Biochemist: How does a small helical binder grip a surface that mixes exposed strands, hydrophobic patches and several arginines? That is the problem posed by this DUF1667 domain-containing protein from Aminiphilus.

The target sequence: MSGARLVSRLEFLCVICPNGCDLVVAVEGTSPPKVLDVTGHRCPRGVDYAVSEVECPLRSIASSVRIQCGEMPLASVRTDRPIPLNSVFGVMEELRRCVAEAPVRIGDVLLEHAAGTVCRILVTRNVERLEKGGCQKG

The starting binder: HLSLEEKKKIFSEFVKKVLKKYKNSSIDEIANAIEDLMLYMKEEYGLSIEEMFEELFDIIIIN

The two are predicted to dock like this:
Amino acid sequence: MSGARLVSRLEFLCVICPNGCDLVVAVEGTSPPKVLDVTGHRCPRGVDYAVSEVECPLRSIASSVRIQCGEMPLASVRTDRPIPLNSVFGVMEELRRCVAEAPVRIGDVLLEHAAGTVCRILVTRNVERLEKGGCQKG
Amino acid sequence: HLSLEEKKKIFSEFVKKVLKKYKNSSIDEIANAIEDLMLYMKEEYGLSIEEMFEELFDIIIIN
């Protein structure tokens, strides 16, 4: 038996090209992984896409933040751009500590540089202000 | 009667179902669906917002 495998094969659908190339990527199984070869691309952007997905995967976050004085205790939020996977924990921790005051509107920017990234946090749902006696700072 | 750990597990399973159901939806729609689930779990299962945040750390969505 030839033993350990140092190279693995991954398949991606390239979303950069209009026709969606099927990419085959040879990956060295190190930590972090390294791209050895990319095939199936029709343009250089396909190679760059595959390398990014293997070596620096990006993620978007859909979550909530606490709302003070709102008709609801939460507002829906999202990242405005994909962020490095290794930044996700920090962004989630920052969102966990975040408290916004109602009202909030779709598109409002609650955080400008979440966890030190270039990412902004945007509101995805309106939350109206609660006018009954519960609007005092706690 | 359900323990806190059982309620958290139920929430985590519902989050996975929302992400699967909405896999082709916009990130805005996914965020709104997650908030709806959190409000439901708070009302129907008595989970606090803090307890649910502990379970959300694995929510990752690729655009």

Structural biologist: The structures are computed, and each verdict rests on prediction rather than measured affinity. The binder's second helix lies along target A62 and L74 to R78, beside T124 and R125. Its third helix and tail reach target R66 and the helix bearing F89, M92 and R96. Each mutant is compared with the parent, the best design so far.

Biochemist: What does I27V/I30V/D36N/N63Y do to the binder?

Structural biologist: It is a far poorer predicted binder, with no reliable placement on the target. In the parent, I27 touches target S60 and R78, I30 touches target A62, and D36 pairs with target R125. Shortening both isoleucines while removing that charge may loosen the second helix. N63 has no steady contact to lose.

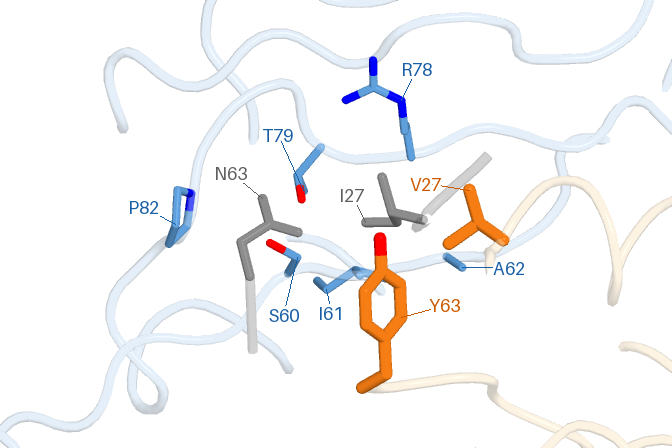
I27V and N63Y with target S60, A62, R78 and P82, showing old side chains in gray, new ones in orange and target residues in blue. In every panel, a dashed line is a polar contact in that particular model; the text follows the consensus of the predictions, so the two can differ.

Biochemist: And K21L/F53Y/F57K/I60F?

Structural biologist: Binding is predicted to be much weaker, and the complex is uncertain. Binder F53 normally rests against target S64, R66 and R96, and F57 against target F89, M92 and E93. Lysine may suit that partly hydrophobic patch badly, but no mutation is isolated.

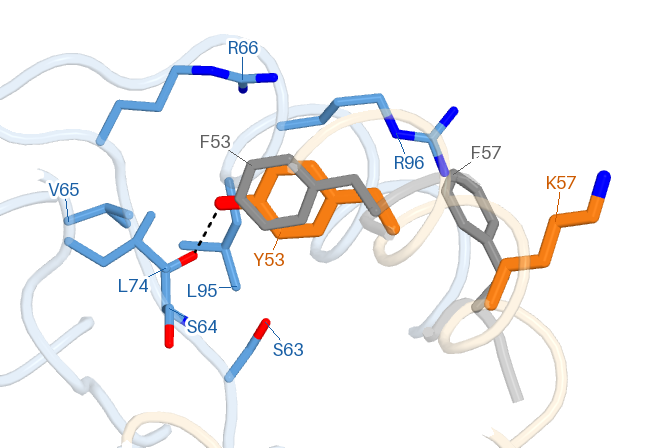
F53Y and F57K with target S64, R66 and R96.

Biochemist: How about D28E/F57L?

Structural biologist: The predicted effect is negative. Binder E28 keeps the salt bridge to target R78. L57 still meets target M92 and E93 but misses F89, a possible cost even though binder I62 gains contact with target A62.

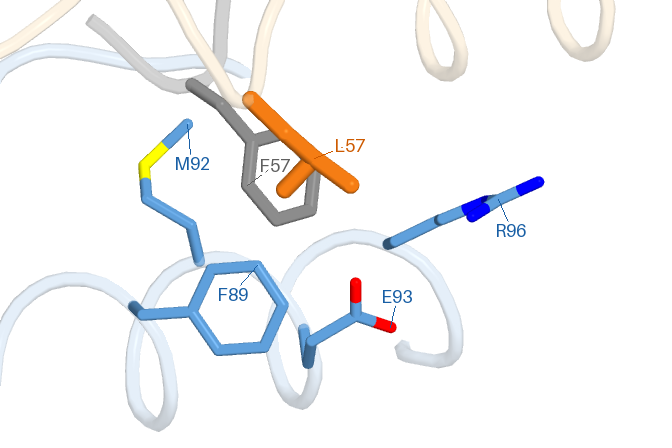
F57L with target F89, M92, E93 and R96.

Biochemist: What about D36E/F53H?

Structural biologist: This is expected to reduce affinity. Binder E36 still pairs with target R125, while H53 trades phenylalanine's broad packing for a hydrogen bond to target S64. Backbone hydrogen bonds from binder A31 and N32 also disappear, and new packing elsewhere apparently fails to compensate.

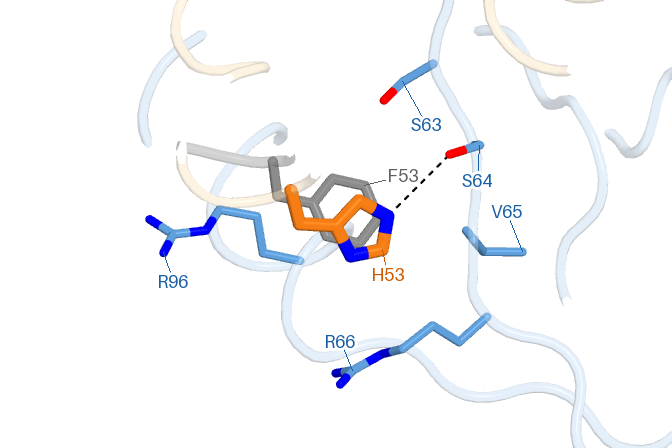
F53H with target S64, R66 and R96.

Biochemist: Where does V18I/I27Y/N32Q/E35L lead?

Structural biologist: To a much poorer predicted binder that finds no dependable position. The parent's N32 hydrogen-bonds to target S76 and T124, and its E35 engages target S76 and R125. Lengthening one and making the other nonpolar could upset that network, as could a bulky tyrosine at 27.

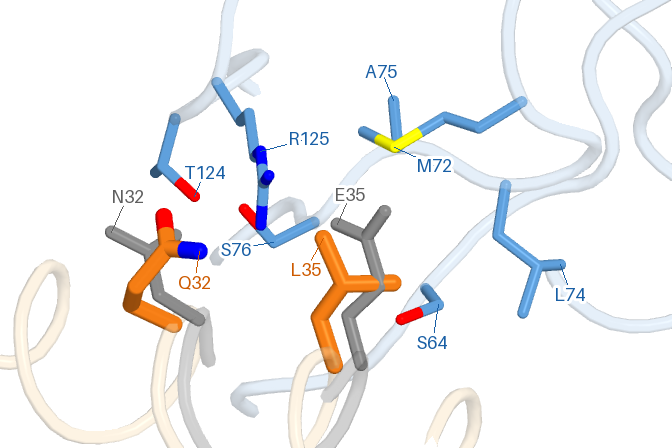
E35L and N32Q with target L74, S76, T124 and R125.

Biochemist: Then I27M/F57T?

Structural biologist: Predicted binding is essentially unchanged. Flexible M27 extends its contacts to target I61 and A62. T57 keeps target F89, gives up M92 and E93, and hydrogen-bonds to R96, which loses its salt bridge with binder E54. Gains and losses may cancel, and the parent stays.

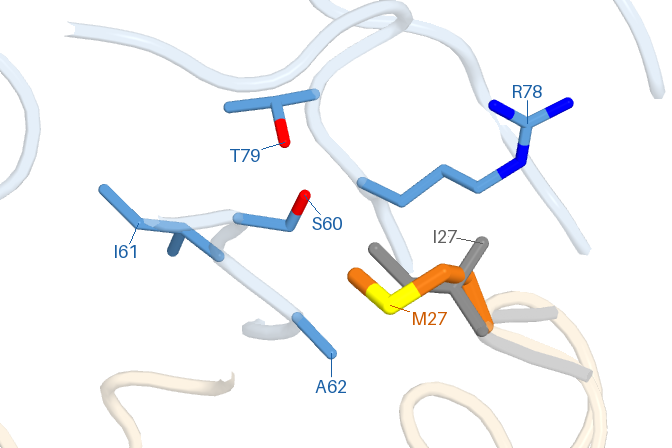
I27M with target S60, I61, A62 and R78.

Biochemist: What follows from I27T/I30N/I49Y/I60M?

Structural biologist: They are predicted to diminish binding sharply, leaving no trustworthy complex. Polar groups replace the binder isoleucines facing target S60, A62 and R78, while tyrosine must fit where I49 meets target R66, P73 and L74. Either lost hydrophobic contact or crowding could be responsible.

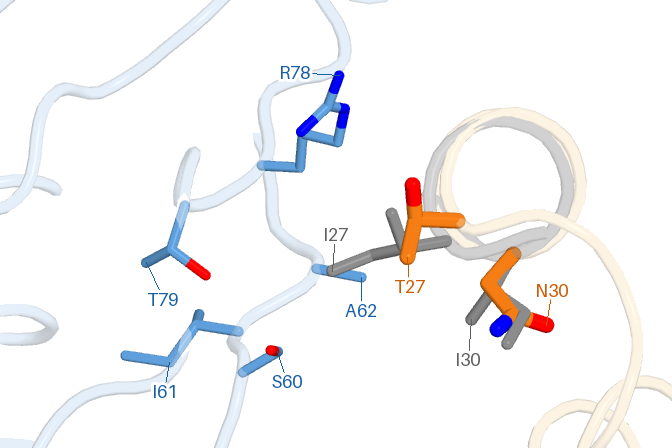
I27T and I30N overlaid beside target S60, A62 and R78.

Biochemist: And E35K/K42S/E43K/L56A?

Structural biologist: This mutant is predicted to bind more tightly and becomes the parent. K35 gives up glutamate's bonds to target S76 and R125, but lies along target L74, A75 and S76 and reaches M72. Lysine's long methylene chain may suit that surface. Binder positions 42 and 43 make no steady contact, and 56 only grazes the target. Since polar contacts from binder A31, N32 and E54 are also lost, the contacts don't fully explain the gain.

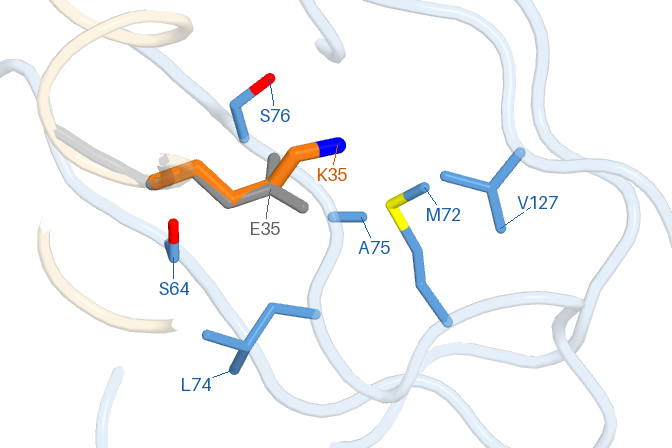
E35K overlaid beside target M72, L74, A75 and S76.

Biochemist: On that parent, what does N32A/E54T do?

Structural biologist: The predicted effect is strongly negative, and the binder's placement becomes unreliable. Alanine cannot make N32's side-chain hydrogen bonds to target S76 and T124. Binder E54 only brushes target R96 in this parent, so position 32 is the likelier cause.

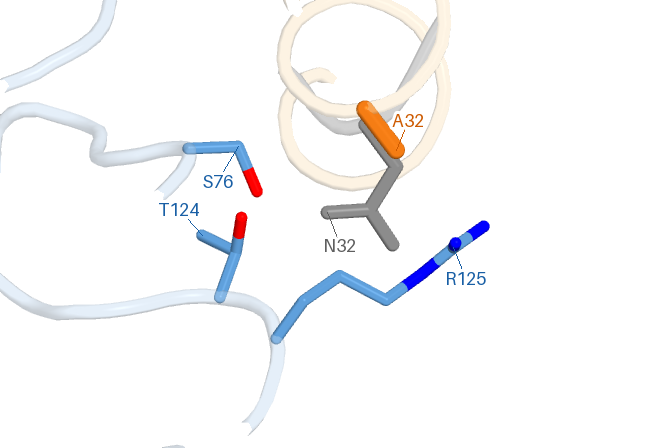
N32A with target S76, T124 and R125.

Biochemist: What about A31Q/N32H?

Structural biologist: Affinity is expected to fall steeply, with no convincing arrangement of the two chains. Binder A31 sits close against target A62 and T124, where glutamine may not fit. Histidine simultaneously changes the hydrogen-bonding geometry next door.

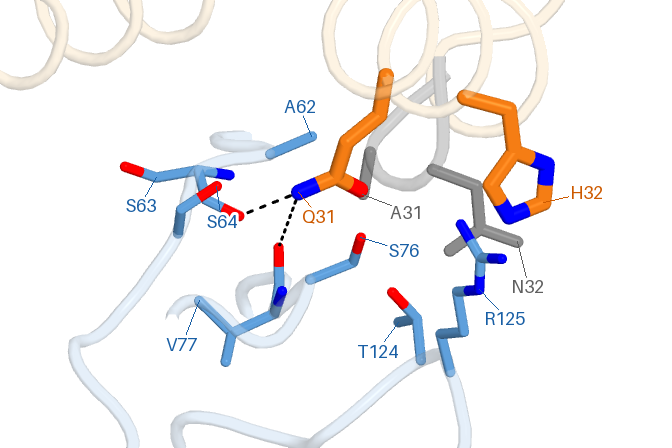
A31Q and N32H with target A62, S76, T124 and R125.

Biochemist: And K23I/A31Y/F53V/I62V?

Structural biologist: Another far poorer predicted binder, too uncertain to assign contacts. Tyrosine puts a ring into the snug space at binder position 31, while valine removes the ring facing target R96, and binder I62 is trimmed beside target R59. Crowding at 31 would fit this mutant and the last, though neither isolates it.

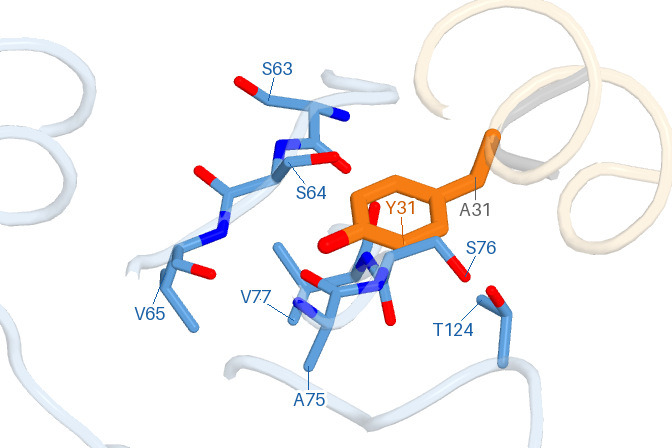
A31Y overlaid beside target S64, S76 and T124.

Biochemist: How does N32L/I49N/E50L/I62T fare?

Structural biologist: It is predicted to bind far more weakly and has no settled position. Leucine side chains can neither hydrogen-bond to target S76 and T124, as N32 does, nor pair with target R66, as E50 does. Meanwhile, N49 brings a polar amide to target L74. Each is a plausible mismatch.

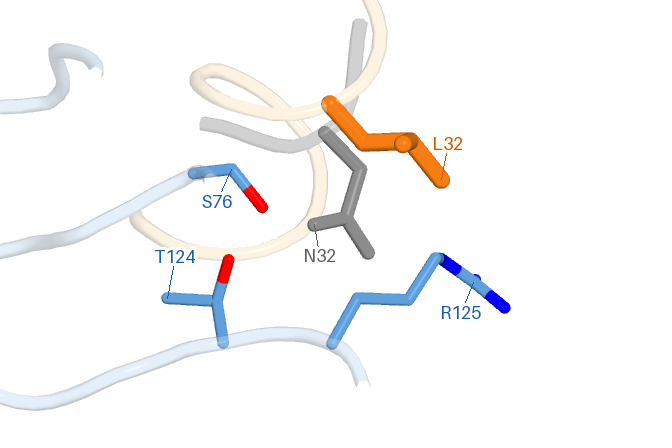
N32L overlaid beside target S76, T124 and R125.

Biochemist: What happens with K35R/E50Q/E54Y/I60Q?

Structural biologist: Predicted binding drops greatly, and the model offers no dependable interface. Q50 removes the charge paired with target R66, and Q60 puts a polar group where isoleucine meets target R59 and V88. R35 keeps lysine's charge with a broader tip, but its own effect can't be separated.

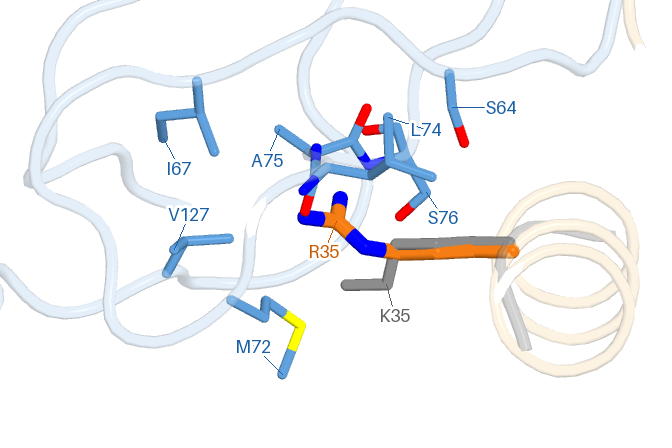
K35R overlaid beside target M72, L74, S76 and V127.

Biochemist: And N32H/F53M/E54N/F57Y?

Structural biologist: The predicted effect is negative. Binder F57 has no steady contact in this parent, whereas Y57 covers target F89, M92, E93 and R96 and hydrogen-bonds to E93. N54 bonds to target R96 too. However, H32 bonds to target T124 and R125 without S76, M53 loses target S64 and R66, and binder E50 loses its salt bridge. Those losses may outweigh the additions. Histidine at 32 still permits a defined complex here, which points toward Q31 as the earlier trouble.

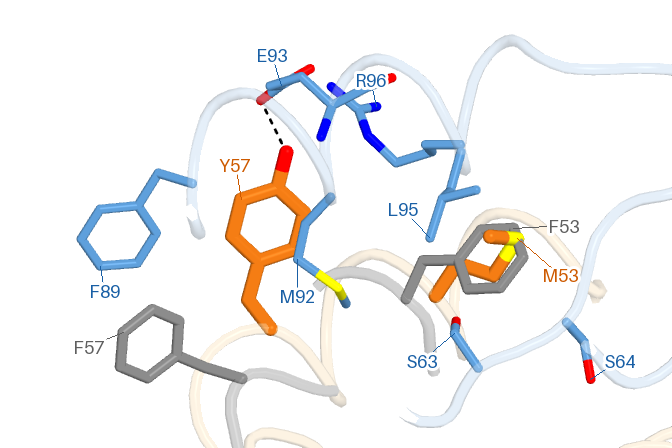
F57Y and F53M with target F89, M92, E93 and R96.

Biochemist: What about K35Q/I60Y?

Structural biologist: Expected affinity stays about level, so neither is kept. Q35 hydrogen-bonds to target S64, R125 and the L74 backbone, but leaves M72 and A75. Y60 moves from target R59 and V88 to S63 and M92, with a backbone hydrogen bond to A62. The contacts don't explain why these extra bonds bring no net gain.

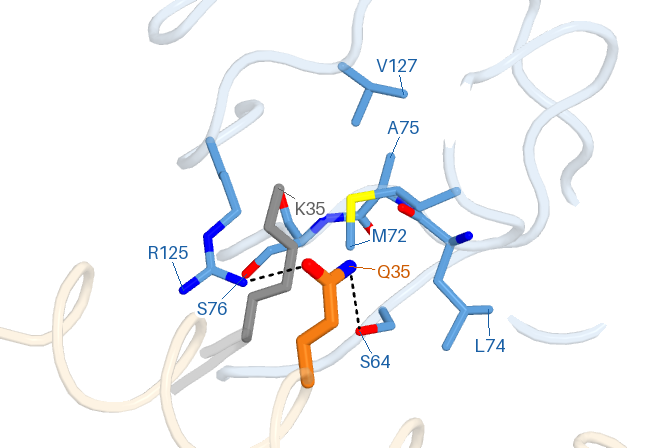
K35Q with target S64, L74, S76 and R125.

Biochemist: And D28Q/M38S/I61H/I62D?

Structural biologist: This is expected to reduce affinity severely, leaving the binding mode unresolved. Q28 cannot form a salt bridge with target R78, and serine is much shorter than the M38 that touches target L74. The binder's tail also loses isoleucines lying against target R59, S60 and A62, so the damage may be widespread.

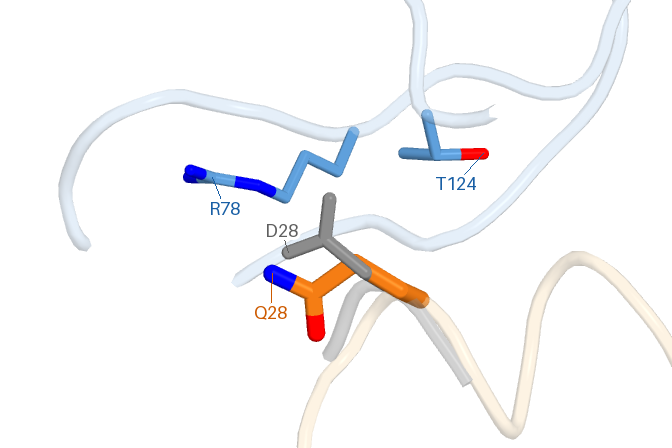
D28Q overlaid beside target R78 and T124.

Biochemist: What does V15A/I60F do?

Structural biologist: It is predicted to boost binding, and both mutations are kept. Binder position 15 has no steady target contact before or after. F60 leaves target R59 and V88 to lie against A62, S63 and M92, and its backbone hydrogen-bonds to A62. Binder E50 gains a salt bridge to target R96, although I49 loses target R66 and F53 loses target S64. The ring may seat the tail along the strand, but that is an inference. Tyrosine makes similar contacts without a net gain alongside K35Q, and I60F also appears in the much weaker predicted binder containing F57K, so accompanying mutations matter.

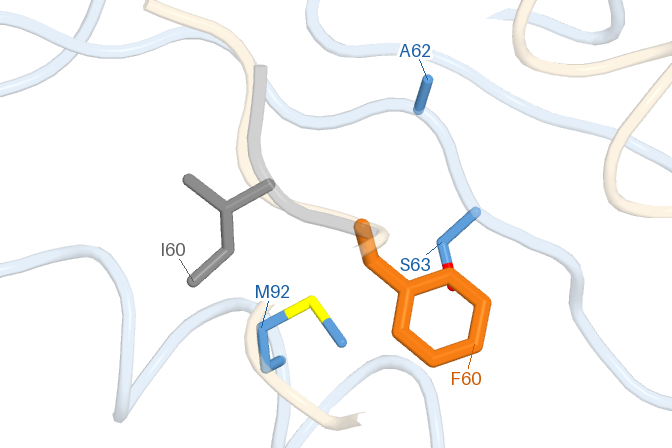
I60F overlaid beside target A62, S63 and M92.

Biochemist: Which design comes out best overall?

Structural biologist: That one, carrying V15A/E35K/K42S/E43K/L56A/I60F. It is a far better predicted binder than the start, with a confidently modelled interface.

Its sequence: HLSLEEKKKIFSEFAKKVLKKYKNSSIDEIANAIKDLMLYMSKEYGLSIEEMFEEAFDIFIIN

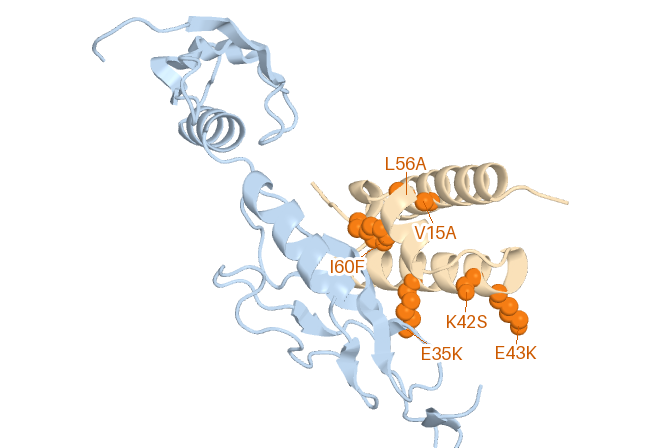
The final complex, with the target pale blue, the binder pale orange and side chains that differ from the start as orange spheres.

Biochemist: So what does this target want from a binder?

Structural biologist: The predictions favor acidic side chains facing its arginines: binder D28 with R78, D36 with R125, E50 with R66 and R96, and E54 with R96. On the second helix, they favor a small residue at 31 against target A62, asparagine at 32 for target S76 and T124, and a long chain such as lysine at 35, which tolerates glutamine in one combination.

They also favor hydrophobic residues at binder positions 27, 38, 39 and 49, the last three around target L74. Phenylalanine suits 53 beside target R96, and 57 and 60 near target M92, although 57 accepts threonine alongside I27M. The tail's backbone pairs with target S60 and A62.

The changes to avoid appear to be bulk at 31, nonpolar residues at 32, replacing the ring at 53, neutralizing the acids at 28, 36 or 50, and making several hydrophobic contacts polar together. Every mutant combines mutations, so these single-position preferences remain inferences.